# Interface swaps in a minibinder against a DUF1905 protein

The target was a DUF1905 domain-containing protein from Methylophilaceae.

Target sequence: MIDINFTFIGKCWLWQGKGTWHFITLPQDKSEEIKFFSDNHFGKRRGWGSVRVSANIGGTIWETSIFPSGSLEAYILPIKAEVRKKQKIVAGDDVEVLLQISI

Starting binder sequence: SEREREMREIRENLYEMFGEFGQIMEEMKDELTPEMYAMLQRLKSPKATIAQRVAITKELARRAGLEGGLADFLNMMQGSFDRLKALQ

A model of the two together, with the target as the first chain:
Amino acid sequence: MIDINFTFIGKCWLWQGKGTWHFITLPQDKSEEIKFFSDNHFGKRRGWGSVRVSANIGGTIWETSIFPSGSLEAYILPIKAEVRKKQKIVAGDDVEVLLQISI
Amino acid sequence: SEREREMREIRENLYEMFGEFGQIMEEMKDELTPEMYAMLQRLKSPKATIAQRVAITKELARRAGLEGGLADFLNMMQGSFDRLKALQ
């Protein structure tokens, strides 16, 4: 079992188009580490390649998934409305995020 | 047979994609209209065919404004579906 635990600061951004989906892009070096262990640990699993994580922003902790973006060469983390409201996050904010991933 | 093995692997891969997409949509359900949430339930139905799941996934992504952000995922799903059809 591999545990990946790190903190980073990322900018919250909004998909172009309709809706209110907000994301934070993970650092590229951490994304490469996560992909390496995910690909080697799960064996035959293919799919989209999403990874389950525990995210913590400002003490608000929730379980969610990160998923890969080829254009960004990184994983992105969706930030649900409940978390954004509690932590007063809007697009453009720099947000400190702690991620815990058990692989 | 190798053809049957490849078809099985593609189907398994597609079902995993549908599951991953469905889980994220469910987690973000406060961002969905009631109509979109109903579509998500149809995607999850055990009666839905792979063709229906592909179509619903594309339409949900379109309505959520995620076609650009999910282009790689949608292209992967479509490519897998096209390959499956070609093997039949």
């Amino acid at each position: 079992m591999i545990d990946i635990n790190f903190t980073f600061i990322g900018k919250c951004w909004l998909w172009q188009g309709k809706g209110t989906w907000h994301f934070i892009t993970l650092p590229q070096d951490k994304s490469e580490e996560i992909k390496f262990f995910s690909d080697n640990h799960f064996g035959k699993r293919r799919g989209w390649g999403s990874v389950r994580v525990s995210a913590n922003i400002g003490g608000t902790i929730w379980e969610t998934s990160i998923f890969p973006s080829g254009s960004l060469e990184a994983y992105i983390l969706p930030i649900k409305a409940e978390v954004r409201k509690k932590q007063k996050i809007v697009a453009g904010d720099d947000v400190e995020v702690l991620l815990q991933i058990s692989i | 047979s190798e053809r049957e093995r490849e078809m099985r692997e593609i189907r398994e891969n597609l079902y995993e994609m549908f599951g991953e997409f469905g889980q994220i949509m469910e987690e973000m359900k406060d961002e969905l209209t009631p109509e979109m949430y109903a579509m998500l339930q149809r995607l999850k139905s055990p009666k839905a065919t792979i063709a229906q799941r592909v179509a619903i996934t594309k339409e949900l992504a379109r309505r959520a404004g995620l076609e650009g952000g999910l282009a790689d995922f949608l292209n992967m799903m479509q490519g897998s579906f096209d390959r499956l059809k070609a093997l039949q």

All structures and outcomes below were computed predictions, not laboratory measurements.

## Step 1: glutamate 31 to arginine, leucine 70 to arginine

The variant with both arginines was predicted to have far lower affinity than the starting design, and could not be placed reliably on the target. Binder Glu31 had formed a salt bridge with target Arg84, while binder Leu70 had rested against target Trp48 and Phe67. Charge repulsion or burial of a charge could have been responsible.

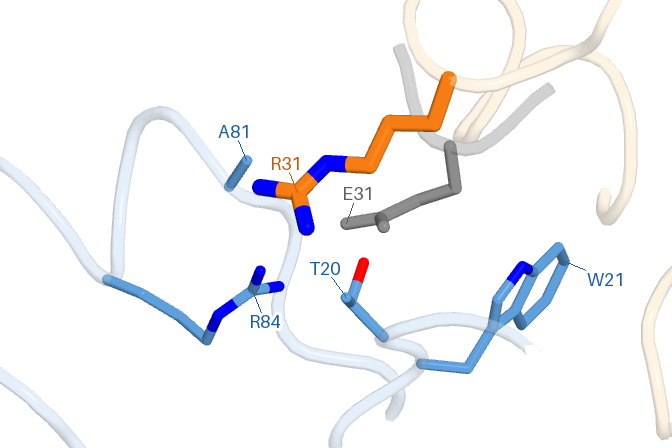
Glutamate 31 to arginine, overlaid on the earlier pose near target Trp21 and Arg84, with the old side chain gray, the new one orange and target residues blue. In every panel, a dashed line is a polar contact in that particular model; a bond that most other predictions lack is treated as absent in the text.

## Step 2: glutamate 31 to serine

When serine was placed at position 31, predicted binding went down. It preserved the hydrogen bond to target Thr20 and the contact with Trp21, but lost the salt bridge to Arg84, suggesting that the charge pair contributed.

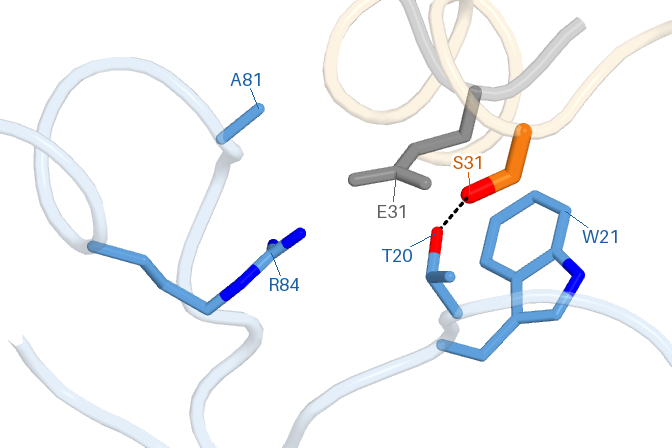
Glutamate 31 to serine, with target Thr20, Trp21 and Arg84.

## Step 3: glutamate 20 to alanine

Swapping in alanine lowered modelled binding. Binder Glu20 had hydrogen-bonded to the target loop backbone at Trp48, Gly49 and Ser50, and to the Ser50 side chain. Alanine, whose methyl group cannot form such bonds, retained only a contact with target Trp48, which probably explained the decline.

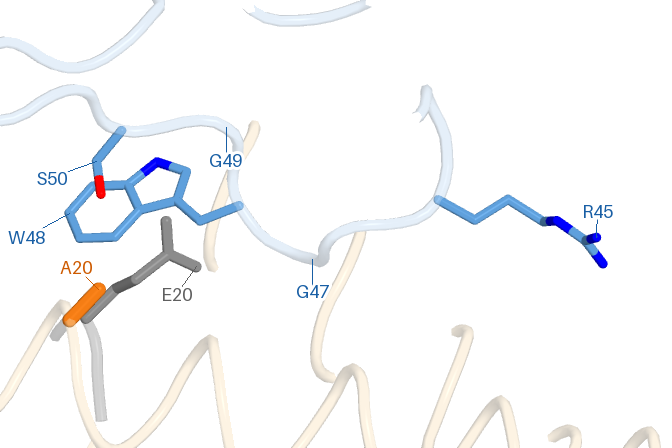
Glutamate 20 to alanine, with target Trp48, Gly49 and Ser50.

## Step 4: glutamate 20 to leucine, phenylalanine 73 to tyrosine

This pair was predicted to be strongly affinity-lowering and gave no dependable complex. Leucine could not supply the hydrogen bonds of binder Glu20, and tyrosine added a hydroxyl to a ring that had leaned on target Trp48. Their separate effects were unresolved.

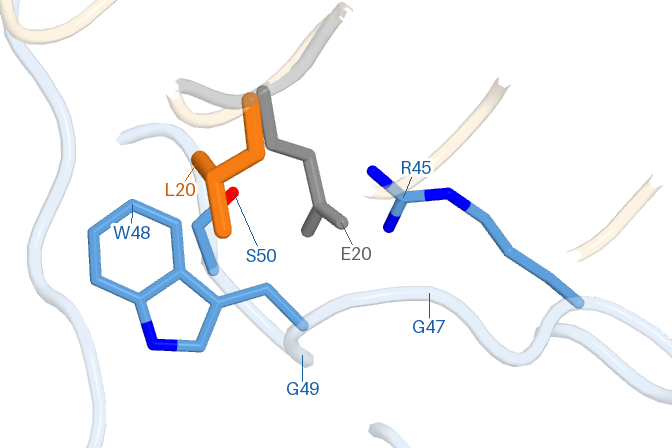
Glutamate 20 to leucine, overlaid on the earlier pose near target Trp48, Gly49 and Ser50.

## Step 5: glutamate 16 to tryptophan, phenylalanine 21 to methionine

When these swaps were applied, computed binding fell sharply. Binder position 16 shifted its contact from target Gly47 to Arg46, and methionine failed to maintain the phenylalanine's contact with target Trp48. Losing that aromatic pairing may have mattered, although the bulky new tryptophan could also have contributed.

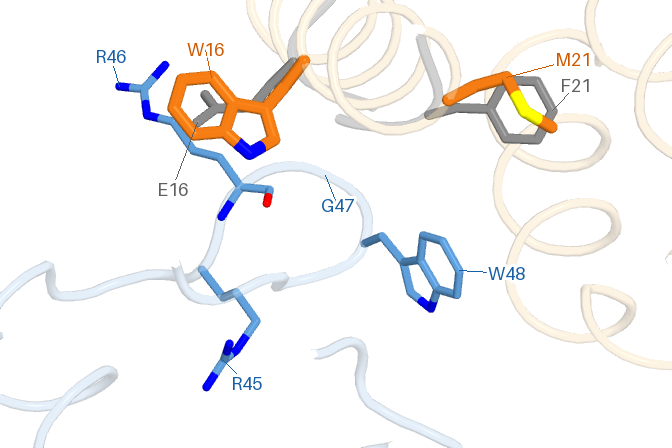
Glutamate 16 to tryptophan and phenylalanine 21 to methionine, with target Arg46, Gly47 and Trp48.

## Step 6: phenylalanine 21 to histidine, glutamate 31 to isoleucine

Making both swaps greatly reduced predicted binding and left the binder's placement uncertain. Histidine offered target Trp48 a more polar ring, while isoleucine could not reproduce the polar bonds to target Thr20 and Arg84. Two parts of the interface were plausibly weakened at once.

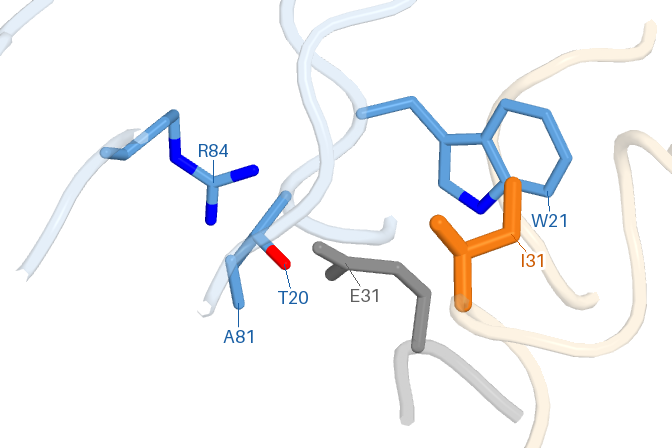
Glutamate 31 to isoleucine, overlaid on the earlier pose near target Thr20, Trp21 and Arg84.

## Step 7: glutamate 27 to glycine

The glycine variant was modelled as affinity-lowering. It gave up a salt bridge to target Arg52 and a hydrogen bond to Thr64, and merely grazed Lys80. Both the missing side chain and glycine's tendency to loosen helices were plausible causes.

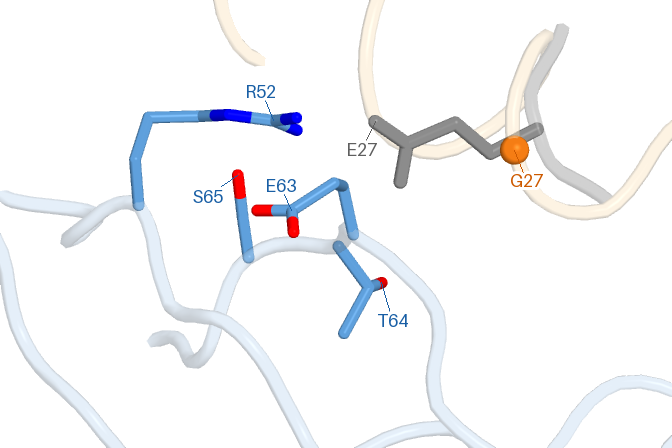
Glutamate 27 to glycine, with target Arg52 and Thr64.

## Step 8: glutamate 20 to tyrosine

When tyrosine was introduced, expected binding dropped steeply, and the starting design remained the running best. No reliable bound arrangement emerged. The large ring probably fitted poorly where glutamate had hydrogen-bonded to the target loop from Trp48 to Ser50.

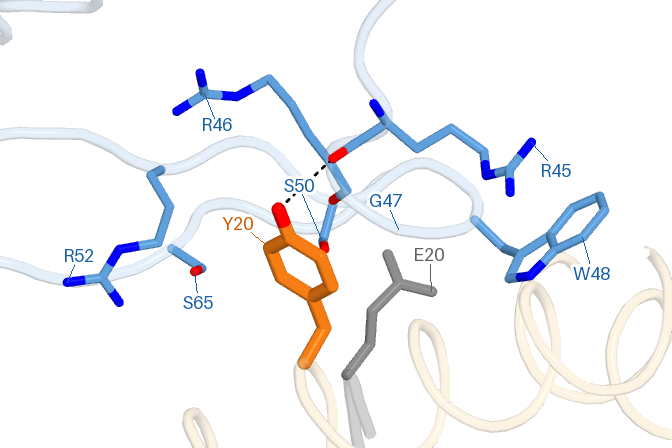
Glutamate 20 to tyrosine, with target Gly47, Trp48, Ser50 and Arg52.

## Step 9: glutamate 16 to lysine, isoleucine 24 to leucine

Making these swaps raised predicted binding, and both entered the running best. Lysine kept the contact with target Gly47 and also reached Phe42 and Arg46. Leucine stayed against target Phe67 but exchanged Trp21 and Ser65 for Trp48 and Pro78. Elsewhere, binder Leu32 and Ala64 met target Trp21. Better nonpolar packing was a plausible explanation, but neither swap was tested alone.

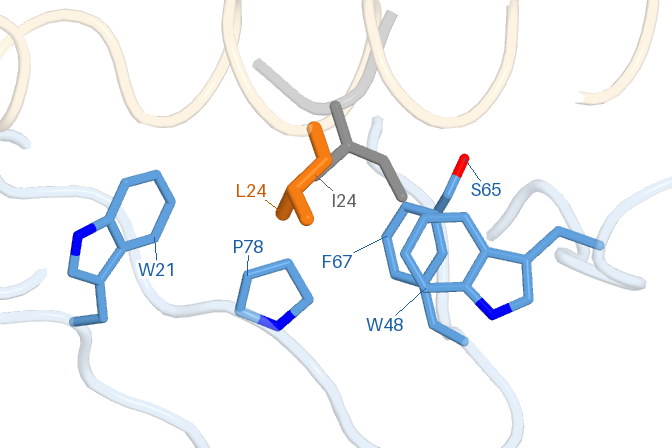
Isoleucine 24 to leucine, with target Trp21, Trp48, Phe67 and Pro78.

## Step 10: arginine 53 to lysine

This swap was predicted to preserve affinity and was not kept. Neither side chain at this site in the binder's third helix engaged the target consistently, in keeping with a neutral result.

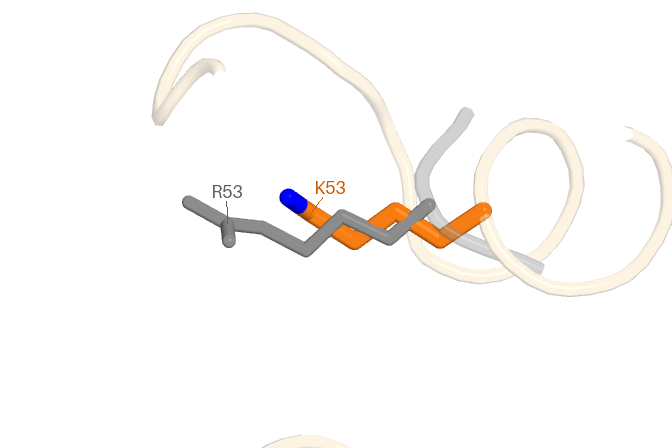
Arginine 53 to lysine, with no target residue near enough to draw.

## Step 11: glutamine 23 to tryptophan, methionine 28 to isoleucine

When this pair was applied, modelled binding stayed roughly flat, leaving the running best unchanged. Tryptophan lay against target Arg52, which glutamine had only brushed. Isoleucine retained target Trp21 but lost methionine's reach to Pro78, Ile79 and Lys80, and binder Glu27 lost its salt bridge. Gains and losses may have cancelled.

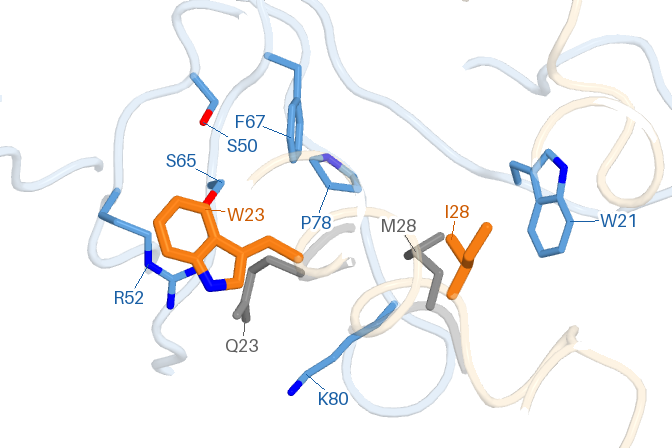
Glutamine 23 to tryptophan and methionine 28 to isoleucine, with target Trp21, Arg52, Pro78 and Lys80.

## Step 12: leucine 24 to proline, alanine 64 to proline

Introducing both prolines cut predicted binding severely, and no trustworthy complex was obtained. Binder Leu24 had contacted target Trp48, Phe67 and Pro78, and binder Ala64 had touched target Trp21. Both sat in helices, which proline, lacking a backbone amide hydrogen, may have distorted.

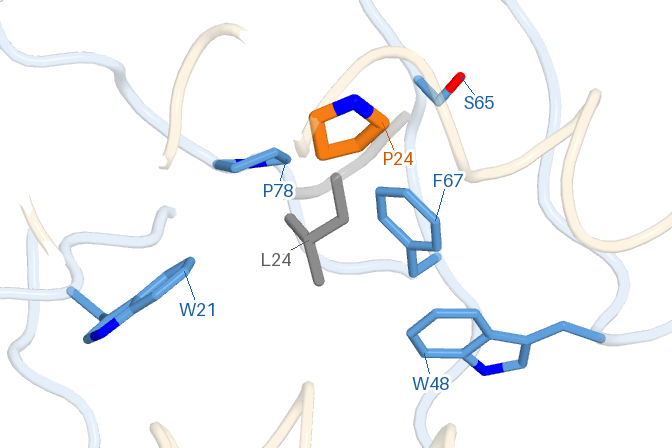
Leucine 24 to proline, overlaid on the earlier pose near target Trp48, Phe67 and Pro78.

## Step 13: lysine 16 to arginine, glutamate 20 to glutamine

This variant was computed to be roughly affinity-preserving and was not carried forward. Arginine traded the lysine's contacts for a hydrogen bond to the backbone of target Arg45. Glutamine bonded to the target backbone at Arg46, Trp48 and Gly49. Hydrogen bonding therefore seemed more important than charge at binder position 20, although the arginine could have masked a loss.

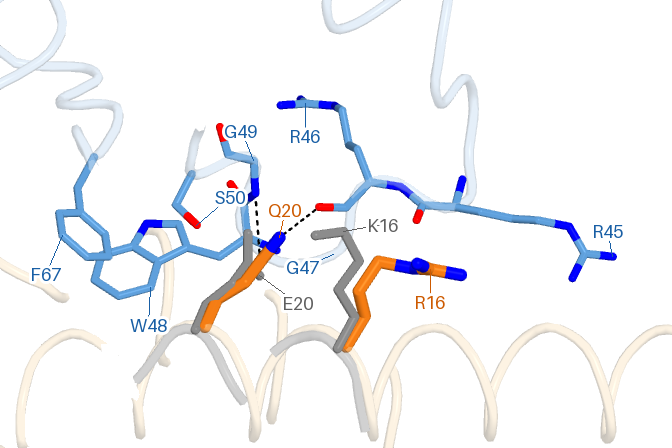
Lysine 16 to arginine and glutamate 20 to glutamine, with target Arg45 through Ser50.

## Step 14: glycine 69 to phenylalanine

When phenylalanine replaced glycine, predicted binding went up, and the variant became the running best. The glycine, in the binder's fourth helix, had scarcely reached target Trp15. The new ring met target Trp13, Trp15, Phe23 and Ile76. Covering this hydrophobic patch apparently outweighed losses elsewhere, including the contact between binder Phe21 and target Trp48.

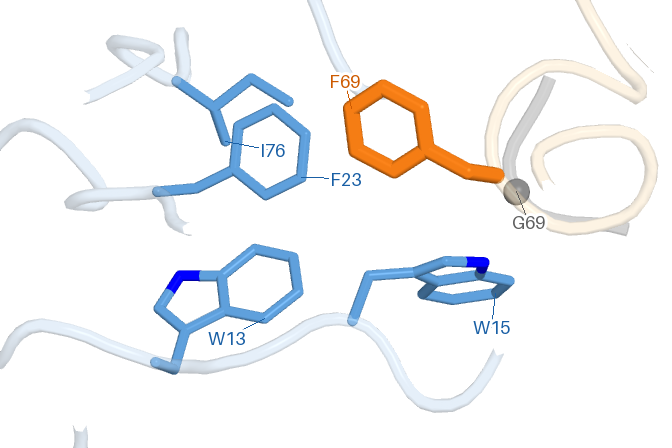
Glycine 69 to phenylalanine, with target Trp13, Trp15, Phe23 and Ile76.

## Step 15: lysine 16 to tyrosine, glycine 68 to valine

Making these swaps weakened modelled binding. Tyrosine hydrogen-bonded to target Arg46 but lost Phe42 and Gly47, while valine settled against target Trp15. The contacts did not clearly explain the decline; valine may have strained a binder loop suited to glycine.

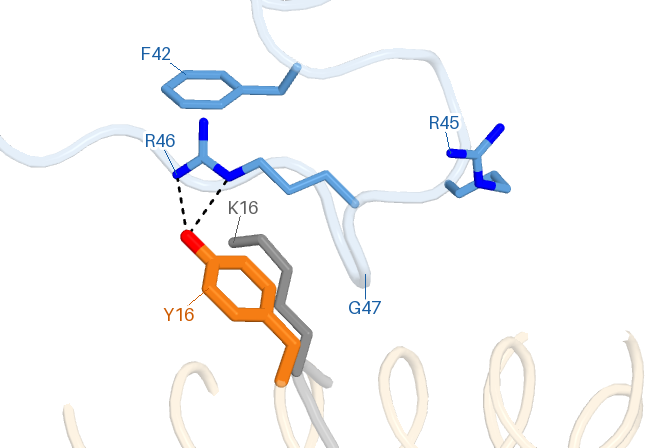
Lysine 16 to tyrosine, with target Phe42, Arg46 and Gly47.

## Step 16: methionine 25 to serine, phenylalanine 69 to leucine

This pair was predicted to enhance affinity, and both swaps joined the running best. Serine largely withdrew from target Trp21, while leucine covered the same patch as phenylalanine. Binder Phe21 regained target Trp48, binder Leu32 met target Trp21, and binder Asp30 met target Ala81, although some hydrogen bonds involving backbone atoms disappeared. The smaller side chains may have let the helices seat better, but neither could be credited separately.

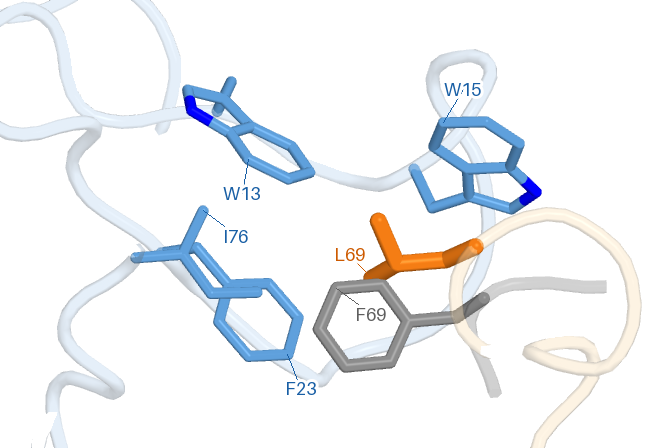
Phenylalanine 69 to leucine, with target Trp13, Trp15, Phe23 and Ile76.

## Step 17: glutamine 23 to aspartate, glutamate 27 to phenylalanine

When both swaps were applied, expected binding held about level, and neither was retained. Aspartate lost most of the glutamine's contact with target Arg52. Binder Glu27, by now hydrogen-bonded to target Trp62, gave way to a ring lying against target Arg52, Thr64 and Ser65. Packing seemed able to replace polar bonding here. Binder Glu31 lost its salt bridge, perhaps offset by regained hydrogen bonds.

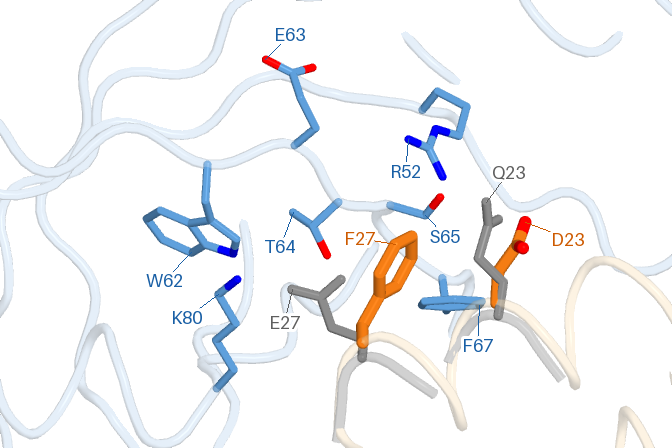
Glutamine 23 to aspartate and glutamate 27 to phenylalanine, with target Arg52, Trp62, Thr64 and Ser65.

## Step 18: phenylalanine 21 to tyrosine, leucine 24 to isoleucine

Making this pair of swaps lowered predicted binding greatly. Tyrosine only skimmed target Trp48, and isoleucine kept target Phe67 and Pro78 but lost Trp21 and Trp48. Although chemically conservative, the swaps together loosened contact with target Trp48, suggesting that this region was sensitive to side-chain shape.

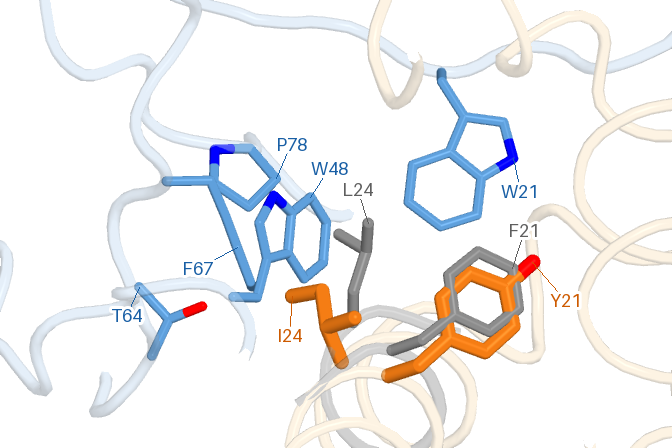
Phenylalanine 21 to tyrosine and leucine 24 to isoleucine, with target Trp21, Trp48, Phe67 and Pro78.

## The final design and the target's preferences

The step 16 variant was the best overall, with far better predicted binding than the start. It carried glutamate 16 to lysine, isoleucine 24 to leucine, methionine 25 to serine and glycine 69 to leucine.

Final binder sequence: SEREREMREIRENLYKMFGEFGQLSEEMKDELTPEMYAMLQRLKSPKATIAQRVAITKELARRAGLEGLLADFLNMMQGSFDRLKALQ

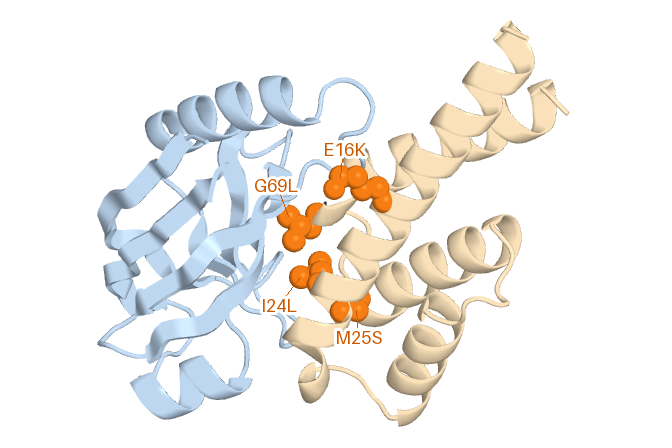
The final complex, with the target pale blue, the binder pale orange and side chains that differ from the start as orange spheres.

The predictions favored nonpolar coverage of the target's aromatic surface. Binder Phe21, Leu24, Leu70 and Phe73 gathered around target Trp48, while binder Met28, Leu32, Ala64 and Leu66 met target Trp21. At binder position 69, leucine or phenylalanine suited the patch formed by target Trp13, Trp15, Phe23 and Ile76.

They also favored polar anchors on the binder's first helix: glutamate, or possibly glutamine, at position 20 to bond to the target loop backbone, and glutamate at 31 to pair with target Arg84. Lysine or arginine was accommodated at binder position 16, and positions 23 and 27 tolerated varied side chains.

On the binder, the predictions argued against alanine or tyrosine at 20, glycine at 27 and serine at 31. With less certainty, because the swaps came in pairs, they also disfavored aromatic residues at 16, leucine at 20, replacements for Phe21, isoleucine at 24, arginine at 31 or 70, and proline within the contacting helices.